The target is a bacterial type II toxin-antitoxin system toxin of the RelE/ParE family.

Target sequence: MRIQILDLAKEDLVAGYRFYEKQEAGLGAYFLRHLYTDIDGLAITAGTHLKPYRHFHRALSKRFPFAIFYTVEDKVVKVRAITDCCRRPSWIRRHLRGA

Starting nanobody, numbered sequentially along the chain: QVQLVESGGGLVQPGGSLRLSCAASGFTFDDYSIIYMGWFRQAPGQGLEAVAAIFIRIGFTYYADSVKGRFTISRDNSKNTLYLQMNSLRAEDTAVYYCAADFFLRGSPGPGRSYWGQGTLVTVSS

In silico complex, binder last:
């Protein structure tokens, strides 16, 4: 399947980059490298993940405490949001409304 | 083979301007594997500092606080070249400037691959 990262998910990745880069120089790029690997893996595994938030599939990052929320449309994986797993479910539901 | 070659460094007075170029070969700027392309610098006796970077896949441009408003990173995909426009130069901008490209390896859990140019010297002095 093709993969498309939508605008909210891009903003989420930038926020994650900035958060980790502040902790240590280079950690932001390391975060993105692992998130890109997890996202590209969805080309094979898309549609196999549970939907804990209505119509969004949720995949977990291997190395970082982040969840990748996506939908599948016409053989395209649309990455809609990327959230810190430590967020409360109510915060995640509100965030996904903008997806 | 990936190769990055910087040019455009030199001696300039405070308040002056320079434009650095980084000619890339062995990849194109629309490659999904690119995490970022950017500029780093190292002043004498100092560590390496990230100056500016373009995160192509997510459409984000980074600038260090010390250069915001004065420096502009850009690219020309048809020339496969990255640029750094440096305006309002200060003595503390004196450094060797490096072009870098950072890639992730698809299907690999490893750290990816970084490529660096040889550097170009910028001296800001009256």
């Amino acid at each position: 399947m093709r993969i498309q990262i939508l605008d909210l998910a891009k903003e989420d990745l930038v926020a994650g980059y900035r958060f980790y880069e502040k902790q240590e120089a280079g950690l932001g790029a390391y975060f993105l490298r692992h998130l890109y690997t997890d996202i590209d893996g969805l080309a094979i595994t898309a549609g196999t993940h549970l939907k804990p938030y209505r119509h969004f599939h949720r995949a977990l990052s291997k190395r970082f405490p982040f969840a990748i929320f996506y939908t599948v449309e016409d053989k395209v994986v649309k990455v809609r949001a990327i959230t810190d797993c430590c967020r409360r479910p109510s915060w995640i539901r509100r965030h996904l409304r903008g997806a | 083979q990936v190769q990055l070659v910087e040019s455009g460094g030199g001696l300039v007075q405070p308040g002056g301007s320079l434009r650095l170029s980084c000619a890339a070969s062995g990849f194109t700027f629309d490659d999904y594997s690119i995490i970022y392309m950017g500029w780093f610098r190292q002043a004498p006796g100092q560590g390496l500092e990230a100056v500016a970077a373009i995160f192509i896949r997510i459409g984000f441009t980074y600038y260090a606080d010390s250069v915001k408003g004065r420096f502009t990173i850009s690219r020309d995909n048809s020339k496969n070249t990255l640029y750094l426009q440096m305006n309002s130069l200060r003595a503390e901008d004196t450094a060797v400037y490096y072009c870098a490209a950072d890639f992730f390896l698809r299907g690999s859990p490893g750290p990816g691959r970084s490529y660096w140019g040889q550097g170009t010297l910028v001296t800001v002095s009256s």

All structures and outcomes here come from computation, and none has been measured in an experiment.

The first design makes the replacement R57G in the binder's CDR2 loop. Arg57 lies against the target's Ile5 and Tyr36 and forms a salt bridge with its Asp40. If I had to sum up the prediction for R57G in a word, it'd be worse. Gly57 only grazes target Lys10, and a new contact between binder Tyr62 and target Tyr17 doesn't compensate. Losing both the charge pairing and the long side chain is the likely cost, and the starting nanobody remains the working design.

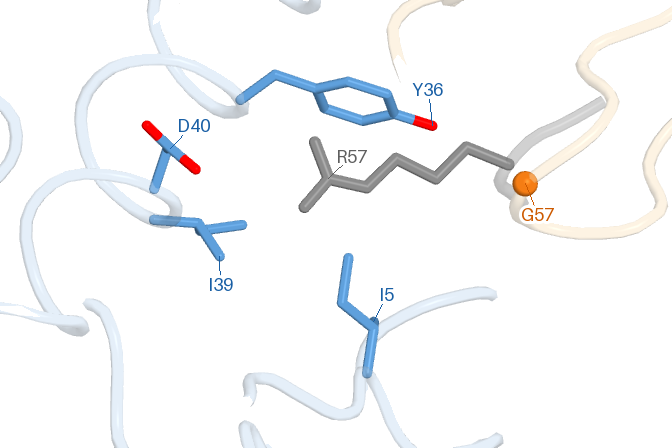
R57G near target Ile5, Tyr36 and Asp40, with the old side chain in gray, the new residue in orange and the target's residues in blue. In every panel, a dashed line is a polar contact in that particular model; a bond that most other predictions lack is treated as absent in the text.

Next, Y36F removes the hydroxyl from the binder's own Tyr36, a CDR1 residue resting on target Ala29. Against the working design, the predicted binding outcome is a wash. Phe36 makes only faint contact with Ala29, while binder Arg106 picks up a salt bridge to target Asp40. The hydroxyl seems to matter little here, and the replacement isn't kept.

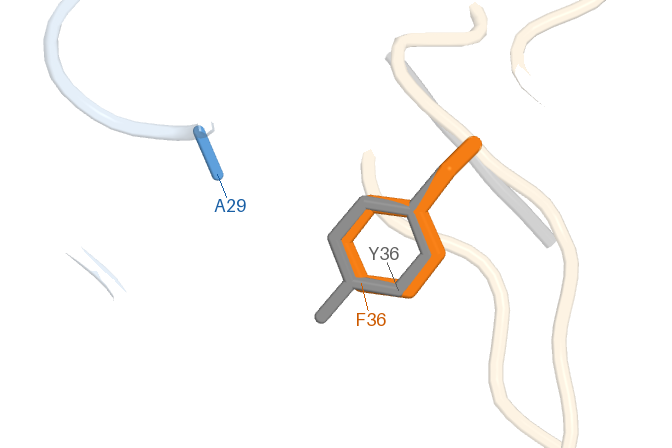
The binder's Y36F beside target Ala29.

F103I changes a CDR3 phenylalanine that just brushes target Arg33. This replacement is classed as affinity-enhancing in the prediction, and it joins the working design. Ile103 has no lasting contact with the target, but binder Ile35 now reaches target Ala29, and binder Pro109 settles against Arg33 with a backbone hydrogen bond. The benefit looks indirect: a smaller side chain may let CDR3 sit more comfortably.

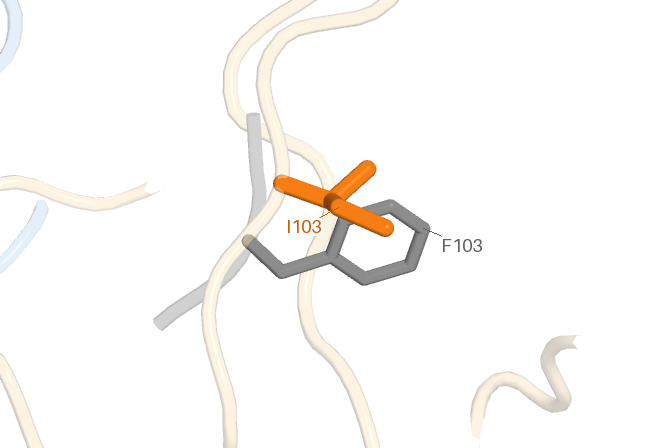
F103I, with no target residue close enough to draw.

R106S and P109L come together in CDR3. Arg106 pairs with target Asp40, while Pro109 lies across target Arg33, His34 and Thr37 and makes that backbone hydrogen bond. The pair renders the binder far less potent in modelled binding and is dropped. Neither new residue holds on to the target, and binder Gly110 loses its own backbone bond to Arg33. Proline's rigidity may have shaped the loop, but the lost salt bridge could also contribute.

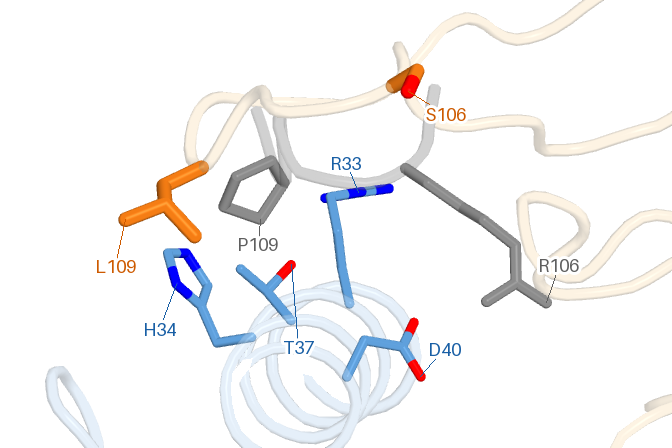
R106S and P109L with target Arg33, His34, Thr37 and Asp40.

Another design combines I58G and P109T. Ile58, in CDR2, nestles among target Leu13, Val14, Leu32 and Tyr36, and Pro109 sits on the helix bearing Arg33. In two words, the predicted result is much worse. No reliable binding arrangement emerges, so there are no new contacts to read. Disturbing two loops' footholds at once is a plausible cause, and neither change is kept.

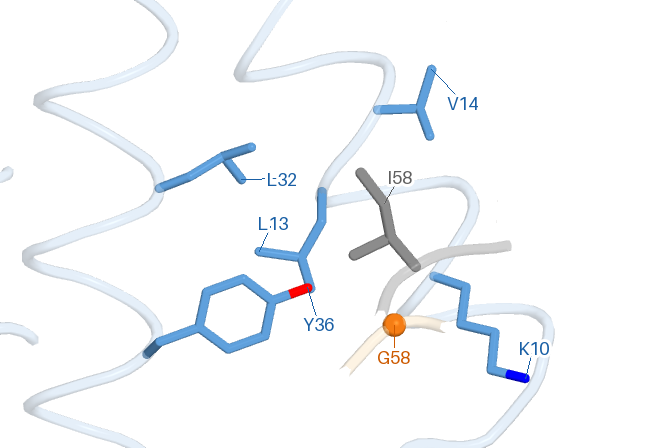
I58G among target Leu13, Val14, Leu32 and Tyr36.

I58G is then paired with F29S. Phe29, in CDR1, has no consistent contact with the target, while Ile58 covers the same hydrophobic patch. Compared with the working design, the computed outcome is a large loss. The binder again can't be placed with confidence, and the design is set aside. Suspicion falls on the shared I58G, although Phe29 could matter for the shape of its own loop.

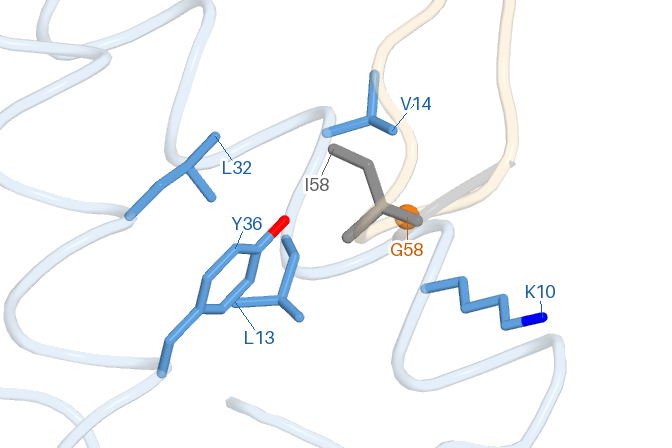
I58G laid onto the working design's pose, near target Leu13, Val14, Leu32 and Tyr36.

I58M, on its own, offers those target residues a different hydrophobic side chain in place of isoleucine. The prediction classes it as strongly affinity-reducing, so Ile58 stays. There is no trustworthy complex to inspect, but hydrophobicity alone appears insufficient. The patch may suit a compact, branched side chain better than a long, flexible one.

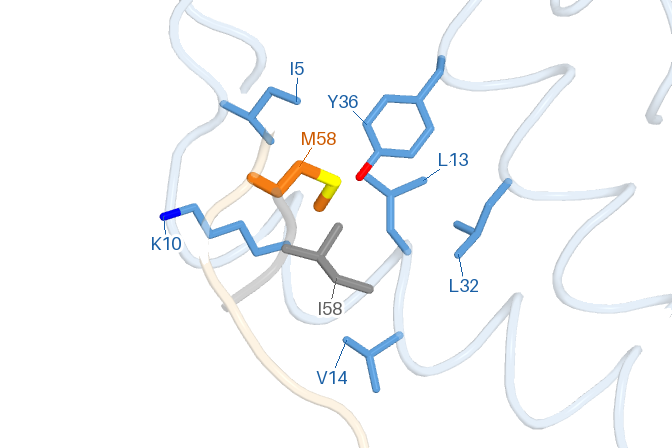
I58M with target Ile5, Lys10, Leu13, Val14, Leu32 and Tyr36.

The next design carries F55Y and G112S. Phe55 in CDR2 presses against target Tyr17 and Leu32, and Gly112 in CDR3 skims target Arg33. Together they leave the binder about as potent as before in predicted binding, and they aren't adopted. Tyr55 touches and hydrogen-bonds to Tyr17 but gives up Leu32, Ser112 still only skims Arg33, and binder Arg57 leaves target Ile5. The added polar bond may roughly offset the lost packing.

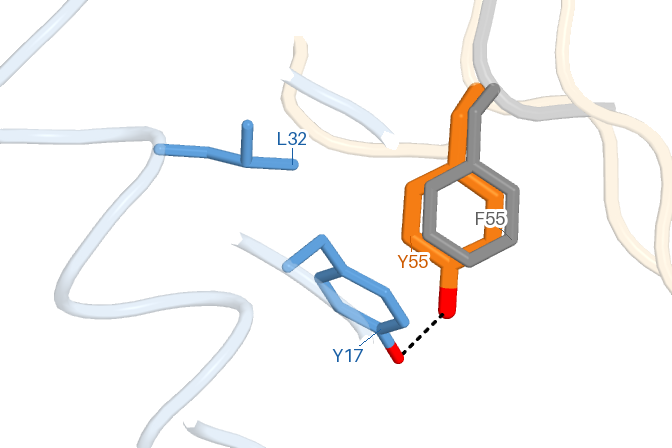
F55Y beside target Tyr17 and Leu32.

R57K swaps one positive side chain for another where arginine meets target Ile5, Tyr36 and Asp40. Summed up briefly, the prediction is far worse, and Arg57 is retained. With no dependable pose for the lysine version, the reason is a guess. Arginine's flat guanidinium group can make several hydrogen bonds and lie against an aromatic ring, a combination lysine's amine may be unable to match.

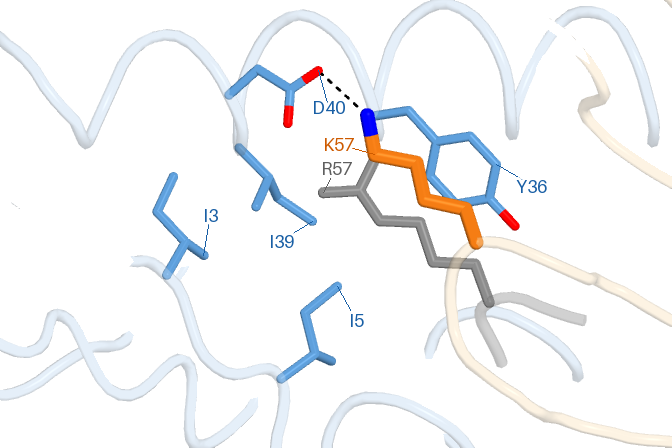
R57K near target Ile3, Ile5, Tyr36, Ile39 and Asp40.

I35V trims one carbon from a CDR1 residue that touches target Ala29, Leu32, Arg33 and Tyr36. Relative to the working design, the expected binding outcome is a gain, and Val35 is carried forward. It keeps those contacts except the one with Tyr36. The contacts alone don't explain the improvement, though a shorter branched side chain might ease crowding against the helix.

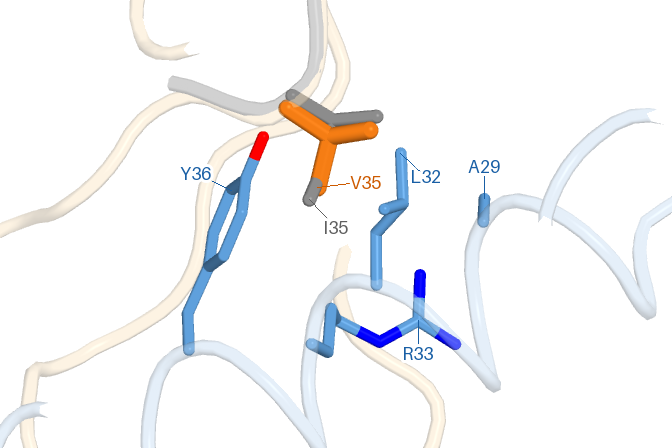
I35V against target Ala29, Leu32, Arg33 and Tyr36.

F55I puts a branched aliphatic side chain in place of the ring that meets target Tyr17 and Leu32. Its computed classification is strongly affinity-reducing, and it is discarded. Ile55 still touches both residues, but the binder shifts. Its Val35 trades target Ala29 for target Tyr36, its own Tyr36 meets target Tyr17 and Ala29, and its Ile58 loses target Val14 and Leu32. Since tyrosine was tolerated here, an aromatic ring may help set how the binder sits.

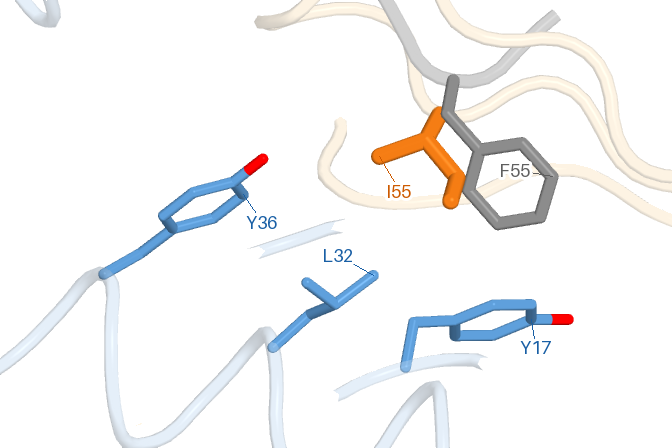
F55I with target Tyr17, Leu32 and Tyr36.

I58G and G59Y alter neighbors in CDR2. In the working design, Ile58 contacts target Lys10, Leu13, Val14, Leu32 and Tyr36, while Gly59 has no stable partner on the target. These replacements make the binder far less potent in predicted binding, and both are left behind. No convincing complex is found. Bulk next door apparently can't stand in for isoleucine, and replacing Gly59 may itself strain the loop.

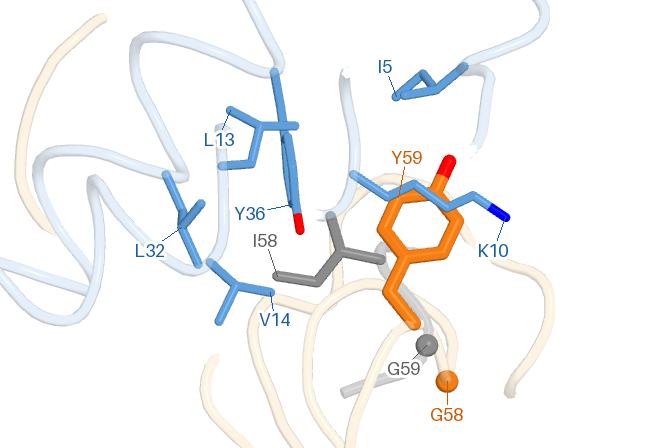
I58G and G59Y laid onto the working design's pose, near target Lys10, Leu13, Val14, Leu32 and Tyr36.

R57S arrives with G112A. Arg57 still spans target Ile5, Tyr36 and Asp40, and Gly112 sits at the fringe of target Arg33. My short summary of this prediction would be much worse, leaving the working design unchanged. The binder's position becomes uncertain. Given the other results at position 57, losing arginine is the likelier cause, although this design doesn't separate the two replacements.

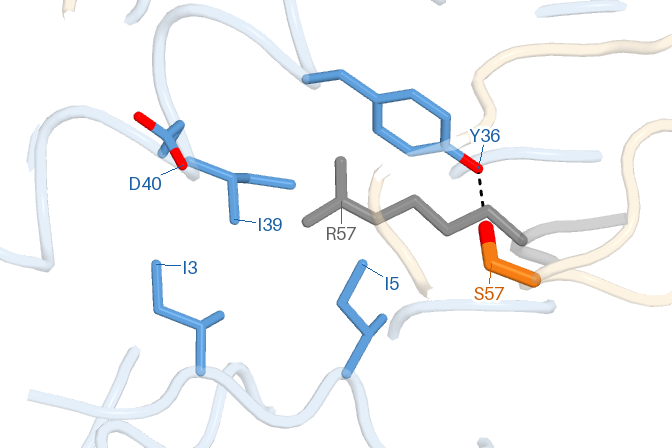
R57S near target Ile5, Tyr36 and Asp40.

F60M and F104Y replace two phenylalanines. Phe60 in CDR2 leans on target Val14 and Arg18, and Phe104 in CDR3 on target Arg33 and Tyr36. The modelled binding outcome is a gain over the working design, and both are kept. Met60 lies along target Lys10, Glu11 and Val14, while Tyr104 keeps the old ring's partners.

Elsewhere, binder Tyr36 gains target Tyr17 and Ala29, and framework Ala50 reaches target Glu21. Binder Arg57 lets go of target Ile5, and Ile58 of Val14 and Leu32. Flexible methionine may follow the helix surface more easily, but neither replacement can take the credit alone.

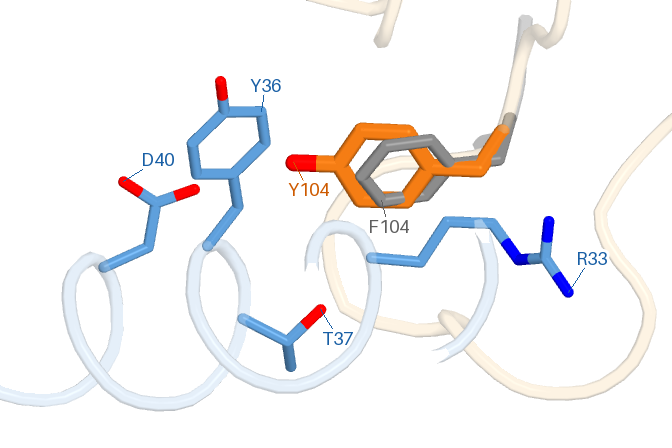
F104Y with target Arg33, Tyr36, Thr37 and Asp40.

I58M is next combined with R106Y. Ile58 now sits against target Ile5, Lys10 and Leu13, with a backbone hydrogen bond to Lys10, and Arg106 hardly reaches target Asp40. The pair is predicted to be strongly affinity-reducing and isn't taken up. Met58 keeps the hydrogen bond and the packing with Lys10 and Leu13 but loses Ile5, and Tyr106 finds no steady partner. Binder Val35 gains target Tyr36, while Pro109 loses its hold on target Arg33. Either loop could be responsible, though I58M alone was costly earlier.

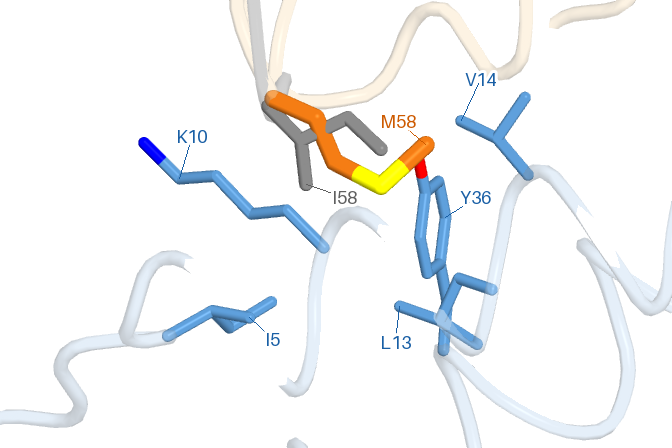
I58M among target Ile5, Lys10, Leu13, Val14 and Tyr36.

I58G by itself removes the side chain that meets target Ile5, Lys10 and Leu13. It renders the binder far less potent in computed binding, so isoleucine remains. No credible pose survives, and this time there is no second replacement to share the blame. Glycine probably leaves the hydrophobic patch uncovered and loosens CDR2.

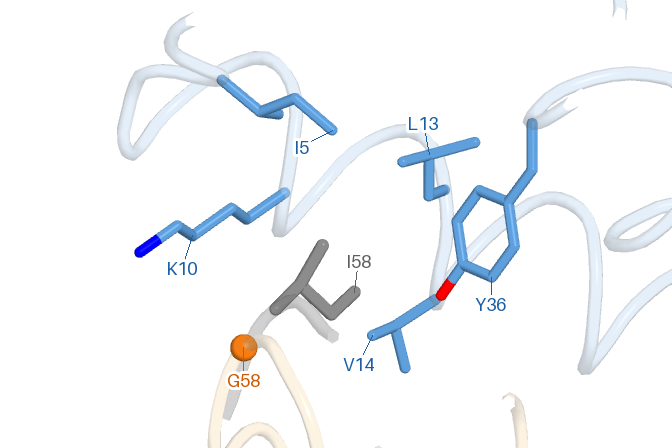
I58G laid onto the working design's pose, near target Ile5, Lys10 and Leu13.

The best design overall carries I35V, F60M, F103I and F104Y. It is predicted to bind far better than the starting nanobody, and its interface is modelled with confidence.

Final sequence: QVQLVESGGGLVQPGGSLRLSCAASGFTFDDYSIVYMGWFRQAPGQGLEAVAAIFIRIGMTYYADSVKGRFTISRDNSKNTLYLQMNSLRAEDTAVYYCAADIYLRGSPGPGRSYWGQGTLVTVSS

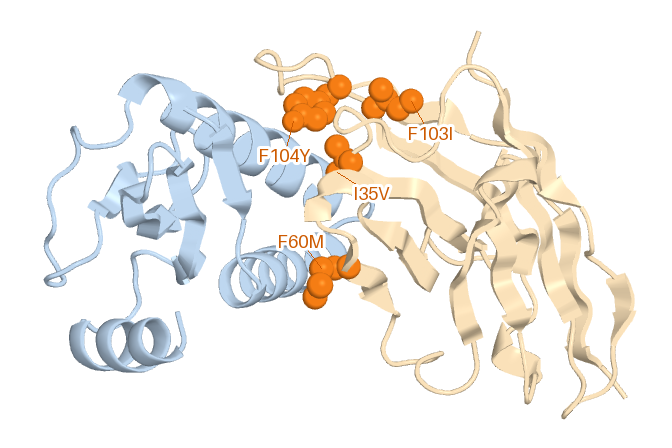
The whole final complex, with the target in pale blue, the binder in pale orange and the side chains that differ from the start as orange spheres.

The predictions favor a binder that covers this target's helical face with closely fitted hydrophobic side chains and pairs up the nearby charges. In CDR2, that means isoleucine at 58 for the patch around target Leu13, arginine at 57 for target Tyr36 and Asp40, and an aromatic ring at 55 against target Tyr17. In CDR1, valine is preferred to isoleucine at 35.

Target Arg33 is a hub, met by a salt bridge from binder Asp102, packing from Val35, Tyr104 and Pro109, and backbone hydrogen bonds from Pro109 and Gly110. Isoleucine at 103 seems to support this arrangement indirectly, while Met60 and Tyr104 are favored as a pair. Framework Asp65 adds salt bridges to target Arg18 and Lys22, though no replacement tests their value.

The predictions argue against shrinking binder positions 57 or 58, removing the ring at 55 and, less certainly, replacing Pro109, which is only changed alongside other residues. They also disfavor lysine at 57 and methionine at 58, suggesting that these sites need a particular shape as well as the matching charge or hydrophobicity.